# Mutating a minibinder against a DUF7344 protein

The target was the DUF7344 domain-containing protein from Natrinema salifodinae.

Target sequence: MTNRNVDRGSGVTRANASFEILRDPHRRSVCRYVSRTETPIVTRAELVDYVAERASDAVETDGETDPRVARRRVATQLRHVHLPKLDDFGIVEYDPDRETISVDREALATHLERARGAIADLQDPLSEQ

Starting binder: SKEKEFDKILEKIKDVIKELKKLKKSGNSSKKEPQKILKKLEKVADKLIEALNKFDLSDTDSIEDFLSFLDKVVAFFPELRKFFAALLKNQ

Modelled complex:
Amino acid sequence: MTNRNVDRGSGVTRANASFEILRDPHRRSVCRYVSRTETPIVTRAELVDYVAERASDAVETDGETDPRVARRRVATQLRHVHLPKLDDFGIVEYDPDRETISVDREALATHLERARGAIADLQDPLSEQ
Amino acid sequence: SKEKEFDKILEKIKDVIKELKKLKKSGNSSKKEPQKILKKLEKVADKLIEALNKFDLSDTDSIEDFLSFLDKVVAFFPELRKFFAALLKNQ
């Protein structure tokens, strides 16, 4: 993504992008974990355990899904989809070779502020006309 | 608490959405019924924004609360967006 096209009158687009990155419940769970950790670096394994546990609690398995299969699905999604997306947005720094994630709390706060702005835009119809 | 306040706001959003769906089905010709529903929507939207502005997103506990709020809002966000667009069209 280049700065030239996105920056010109695209404040709503940036807010929508931040909201879109946070729309996925697994990405929100990653943000929860990293916002509360006392260390600047966490492992992918820690995140997989946390995210899988939250997903299990939210759905409380219907008894038909093997927990090991559900955890492996979360691990695959984090490795190939969610952590790369969060890294691209600058919310985290993901090192797939070391399997570590480092946190930038100011970047996280910035994206949360932008997502809040996307919700606030629902009440401002003049900004869209 | 912020959590309790948000739950009440979400319930009001659900109520307004139900009222609007009933109005859409009836094919109303009166401008007073849509105006009443629009006023309710504006009040709920104002309360939502006011509550959102109370978050201190530099604080870890407030980040957790905001993310929990997003868990609830995401389910309604596409419907709310269409809802606002329909209200602007009927002005």

None of these binders was made or assayed; all structures and effects on binding are predictions.

## Trial 1

F55W + R81Y was predicted to impair binding. Trp55, in the binder's loop, kept the backbone hydrogen bond to target Arg116, and Tyr81 in helix 3 lay against target Leu122 as arginine had. Binder Phe84 lost contact with Leu122, perhaps because a new ring shifted the fit.

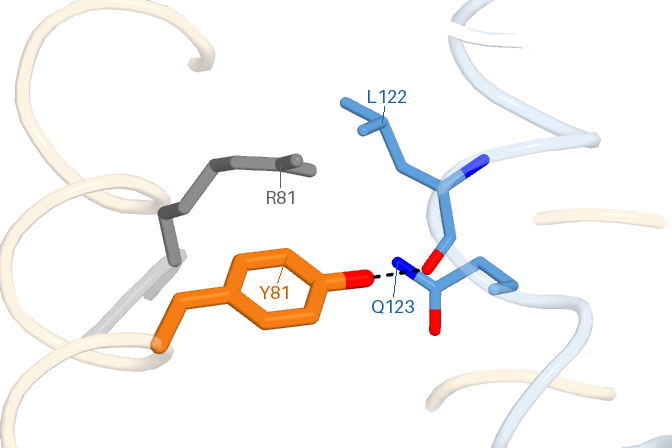
R81Y near target Leu122 and Gln123, with the old binder laid onto the new pose (old side chain gray, new orange, target blue). Each close-up shows one of several predicted models, with close polar atoms joined by dashes; a bond that most other predictions lack is treated as absent in the text.

## Trial 2

R81M made the binder less likely to bind, by the model. The helix 3 arginine had rested against target Leu122, but the variant could not be placed reliably. Methionine would normally suit a leucine neighbor, so arginine's reach or charge may have mattered.

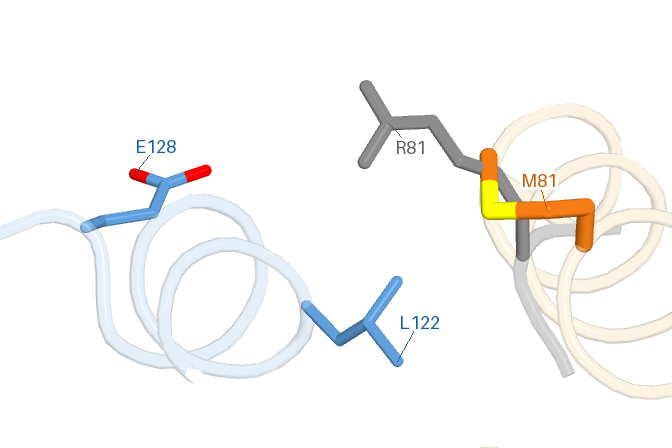
R81M with target Leu122 and Glu128.

## Trial 3

S68W + V74E, both in helix 3, was predicted to destabilize the complex. Binder Ser68 had only grazed target Arg32, while Val74 had leaned on target Arg23. The new binding geometry was uncertain, leaving open whether the added bulk or the added charge was responsible.

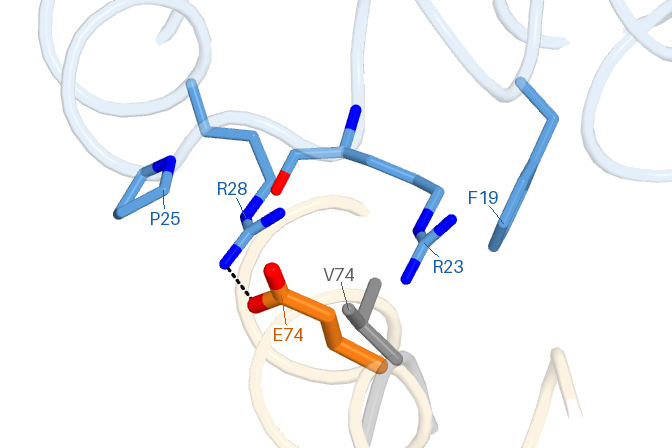
V74E with target Phe19, Arg23, Pro25 and Arg28.

## Trial 4

L57F was predicted to improve binding greatly and became the template. Leucine at this loop position had touched target Leu112, Glu113 and Arg116; phenylalanine kept those contacts and also reached Ala109. The broader ring probably covered more of the nonpolar surface formed by alanine, leucine and the carbon stems of the charged residues.

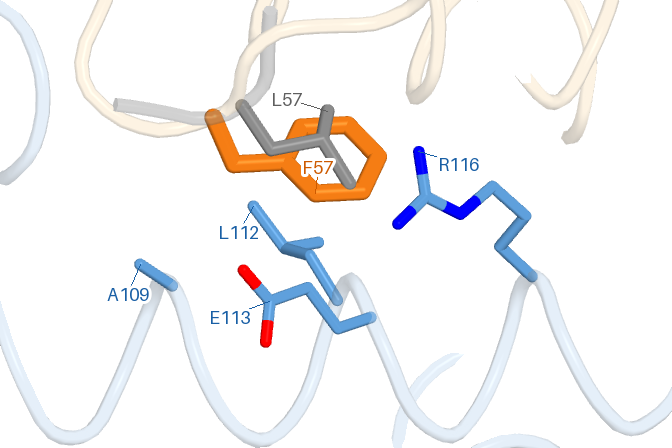
L57F with target Ala109, Leu112, Glu113 and Arg116.

## Trial 5

With L70N + F84M, the binder was far less likely to bind, by the model. In helix 3, Leu70 had sat against target Leu22 and Arg28, and Phe84 against target Leu122 and Gln123. No dependable pose emerged. A polar amide at 70 and the missing ring at 84 could each have disrupted nonpolar packing.

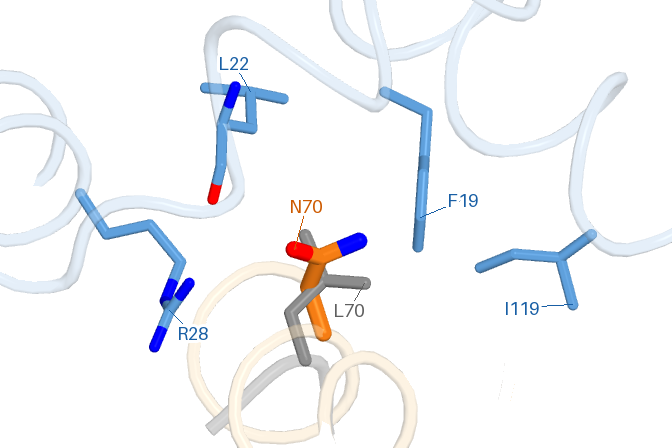
L70N with target Phe19, Leu22, Arg28 and Ile119.

## Trial 6

F57D + L80V was predicted to destabilize the complex severely, and its arrangement was unclear. Aspartate replaced the loop's ring with a short, charged group, plausibly a poor match for target Leu112 and Glu113. Valine also shortened the helix 3 side chain that had reached target Leu122.

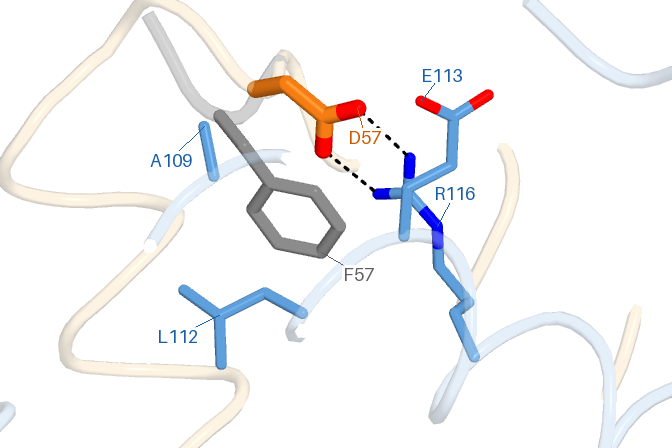
F57D with target Ala109, Leu112, Glu113 and Arg116.

## Trial 7

A large impairment of binding was predicted for L48E + E64S. In helix 2, Leu48 had skimmed target Ile119, whereas Glu48 hydrogen-bonded to target Gln123. In helix 3, Ser64 gave up glutamate's salt bridge to target Arg32.

Binder Leu52 and Phe57 lost packing with target Ile119 and Arg116, respectively, and binder Leu67 lost its backbone hydrogen bond to Arg32. These losses apparently outweighed the gains, which included binder Leu70 meeting Ile119 and Phe84 meeting target Pro125.

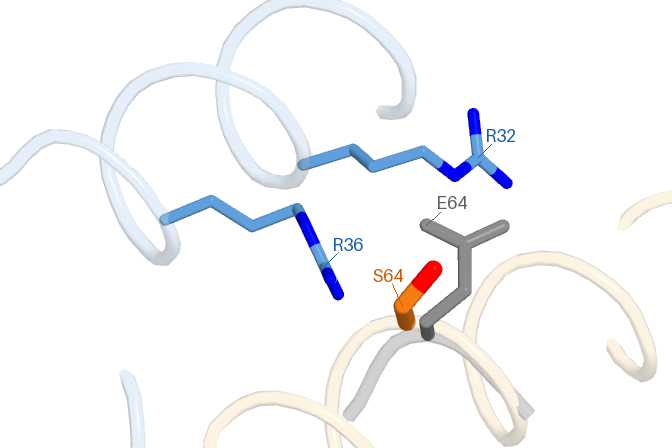
E64S with target Arg32 and Arg36.

## Trial 8

K4E left predicted binding essentially unchanged, and the template stayed. Neither lysine nor glutamate at this helix 1 position made lasting contact with the target, which probably explains why the charge reversal was tolerated.

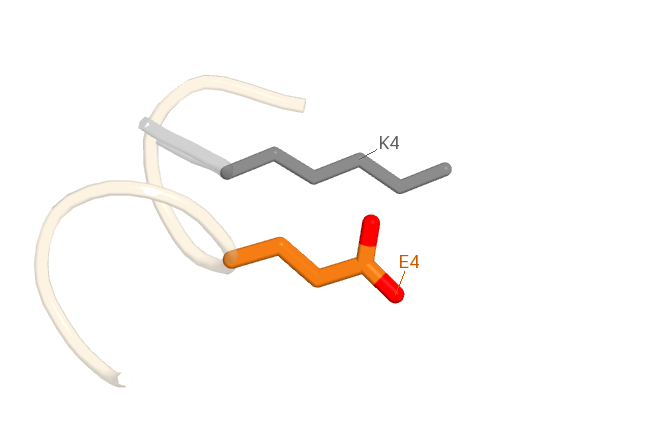
K4E, with no target residue close enough to be drawn.

## Trial 9

F55L + E64D was predicted to stabilize the complex, and both mutations entered the template. Leu55 preserved the loop's backbone hydrogen bond to target Arg116, a bond that needs no particular side chain. In helix 3, Glu64 had paired with target Arg32, while the shorter Asp64 formed salt bridges with both Arg32 and Arg36.

Binder Asp71 gained a salt bridge to target Arg54, although binder Leu67 lost its backbone bond to Arg32. Better charge pairing was a plausible cause, but neither mutation was tried alone.

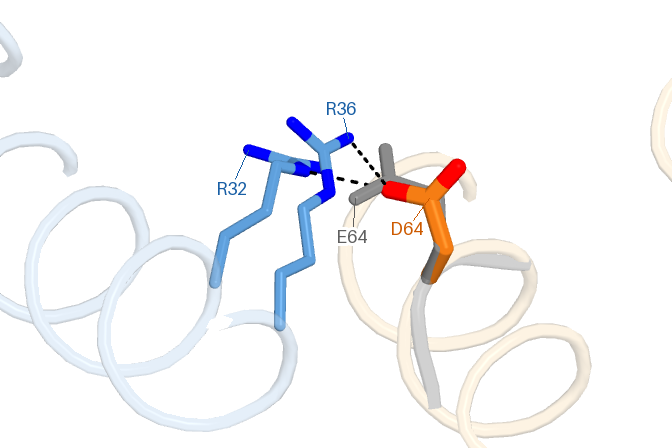
E64D with target Arg32 and Arg36.

## Trial 10

L70E + L88K, both in helix 3, was predicted to impair binding. Glu70 touched target Phe19 in place of leucine's partners, Leu22 and Arg28. Lys88 stayed against target Pro125 but lost Leu126. Both mutations put charges beside nonpolar residues, where shedding water was probably costly.

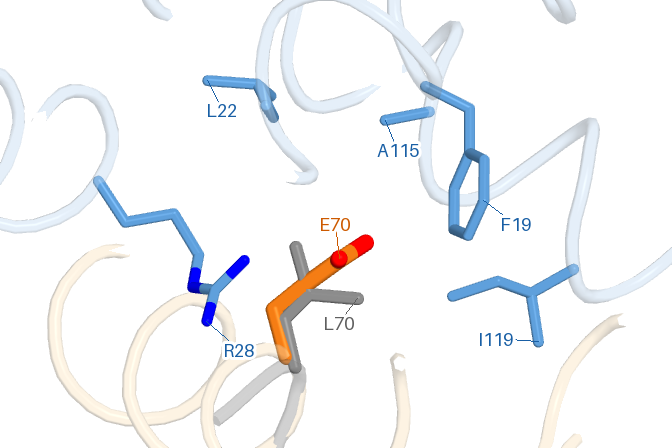
L70E with target Phe19, Leu22, Arg28, Ala115 and Ile119.

## Trial 11

D46V was about as likely to bind as the template, by the model, and was not kept. The helix 2 aspartate had hydrogen-bonded to target Gln123, which valine only brushed. That bond seemed to contribute little, perhaps because water could replace it.

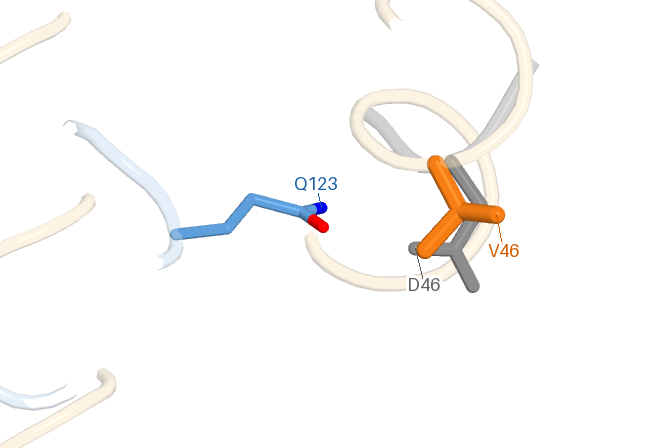
D46V with target Gln123.

## Trial 12

The model rated A45E + R81Y less likely to bind. In helix 2, Glu45 pressed more closely on target Gln123 than alanine had, but brought its negative charge near target Asp124. In helix 3, Tyr81 lost arginine's contact with target Leu122.

Binder Phe77 and Leu80 also left Leu122, and binder Asp46 lost its bond to Gln123. Charge repulsion, the tyrosine or both may have loosened this end of the interface.

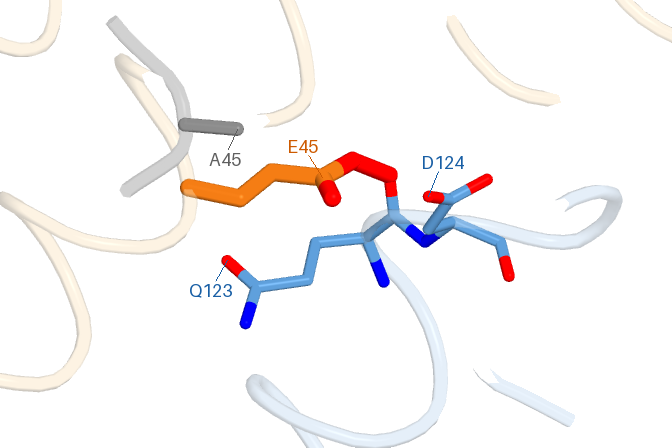
A45E with target Gln123 and Asp124.

## Trial 13

D46K + F77M had no clear predicted effect on binding, so the template remained. Lys46 in helix 2 traded a hydrogen bond with target Gln123 for simple packing. Met77 in helix 3 retained phenylalanine's contacts with target Phe19 and Leu122 and added Ile119, suggesting that a flexible nonpolar chain could stand in for the ring.

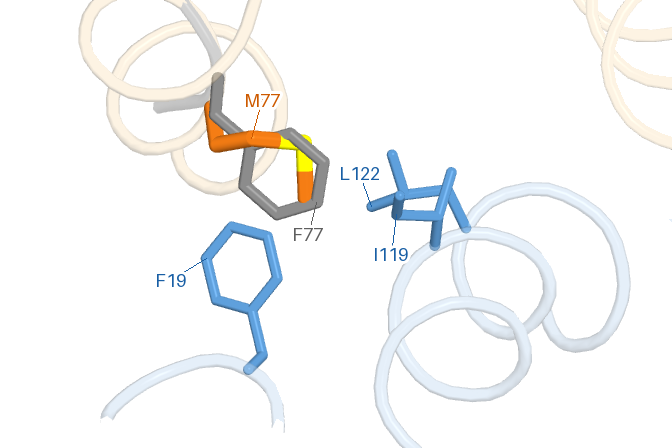
F77M with target Phe19, Ile119 and Leu122.

## Trial 14

L70R + L80V was predicted to impair binding sharply. Binder Leu70 had met target Leu22 and Arg28, and Leu80 had met target Leu122; where the mutated helix 3 sat was unresolved. Arginine would bring positive charge to a largely nonpolar site bordered by Arg28, though the shorter valine may have shared the blame.

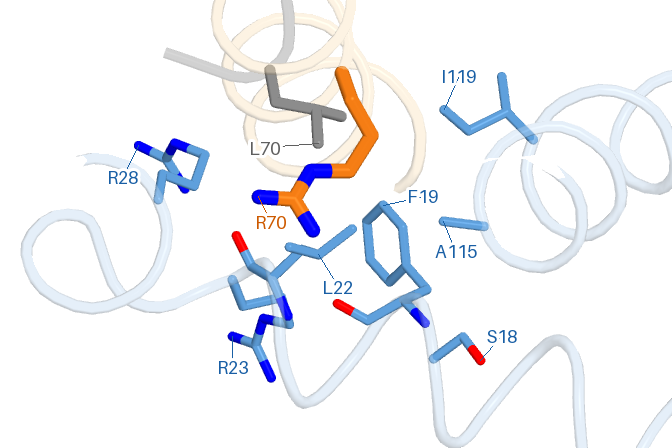
L70R laid onto the earlier design's pose, with target residues including Phe19, Leu22, Arg28 and Ile119.

## Trial 15

For I49L + F69N, the prediction was a strongly destabilized complex. Ile49 in helix 2 had contacted target Ala120 and Gln123, and Phe69 in helix 3 had contacted target Ile119. The variant's placement was doubtful. Exchanging a ring for a small polar amide was the more drastic change, but leucine's different branching could also have mattered.

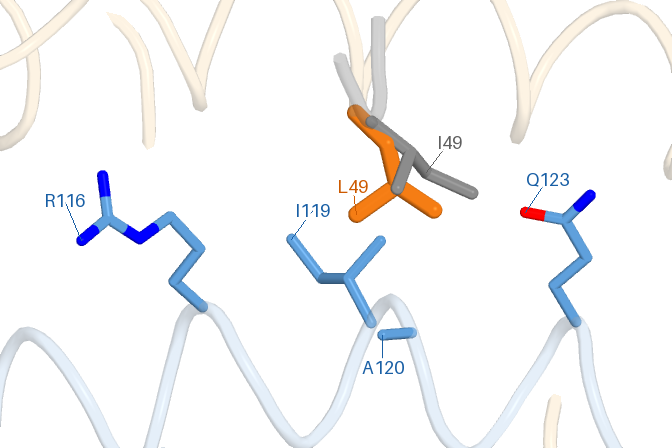
I49L with target Arg116, Ile119, Ala120 and Gln123.

## Trial 16

V74Q was less likely to bind, by the model. The helix 3 valine had made only glancing contact with target Arg23 and Arg28. Glutamine hydrogen-bonded to Arg28, but binder Phe77 and Leu80 came away from target Leu122. The longer polar side chain may have nudged the helix, gaining a bond at the expense of packing.

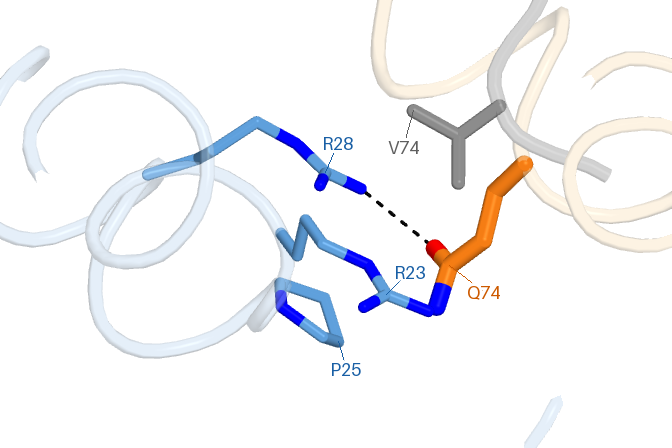
V74Q with target Arg23, Pro25 and Arg28.

## Trial 17

F57T + F77N made the binder much less likely to bind, by the model, and yielded no trustworthy pose. The loop lost its ring against target Ala109, Leu112, Glu113 and Arg116, and helix 3 lost its ring against target Phe19 and Leu122. Small polar replacements presumably covered these surfaces poorly.

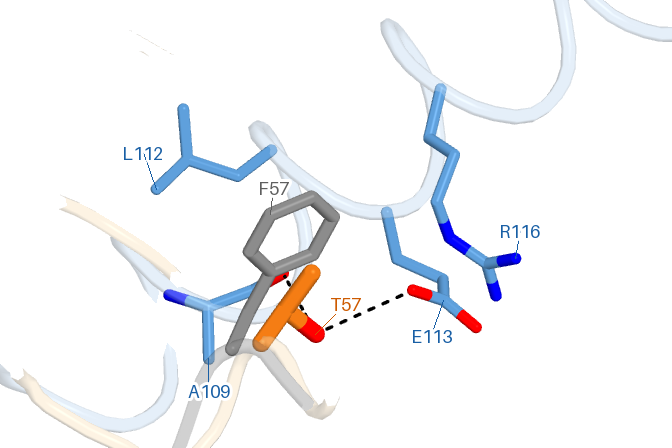
F57T with target Ala109, Leu112, Glu113 and Arg116.

## Trial 18

E42N + V73I was predicted to improve binding and became the template. In helix 2, Glu42 had scarcely reached target Gln123, whereas Asn42 made a backbone hydrogen bond with it. Neither valine nor isoleucine at 73, in helix 3, consistently touched the target. The new bond may have helped, as might better packing within the binder; the effects were not separated.

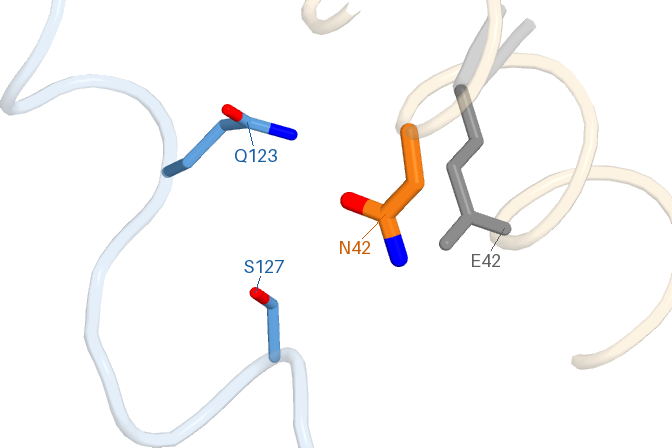
E42N with target Gln123 and Ser127.

## The resulting binder

The best design carried E42N + F55L + L57F + E64D + V73I. By the model, it was far more likely to bind than the starting binder, and its interface was predicted with confidence.

Final sequence: SKEKEFDKILEKIKDVIKELKKLKKSGNSSKKEPQKILKKLNKVADKLIEALNKLDFSDTDSIDDFLSFLDKIVAFFPELRKFFAALLKNQ

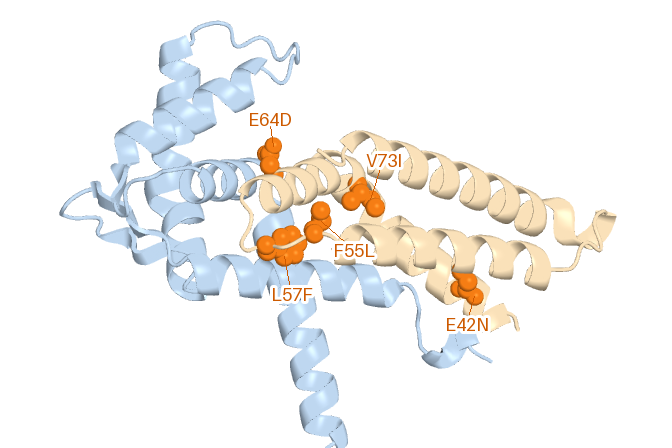
The whole final complex, with the target pale blue, the binder pale orange and side chains that differ from the start as orange spheres.

## What the predictions favor

The predictions favored broad nonpolar packing, with phenylalanine at binder position 57 against target Ala109, Leu112, Glu113 and Arg116 as the clearest gain. Along helix 3, they favored leucine at 70 against target Leu22, phenylalanine or possibly methionine at 77 against target Phe19, Ile119 and Leu122, and Leu80 and Phe84 against Leu122. Binder Leu52, Ile63, Phe66 and Leu67 extended this surface but were never varied.

Acidic side chains suited the target's arginines: binder Asp64 paired with Arg32 and Arg36, and Asp71 with Arg28 and Arg32. Backbone hydrogen bonds linked binder positions 52 and 55 to target Arg116, and 42 to target Gln123. Val74 and Arg81 outperformed the replacements tried, while positions 4 and 46 appeared tolerant.

The predictions argued against polar or charged residues at binder positions 57, 69 and 70, asparagine at 77, valine at 80, removing the acid at 64, and placing an acid near target Asp124, although these all came from paired mutations. A new hydrogen bond was not favored when nonpolar packing was lost with it.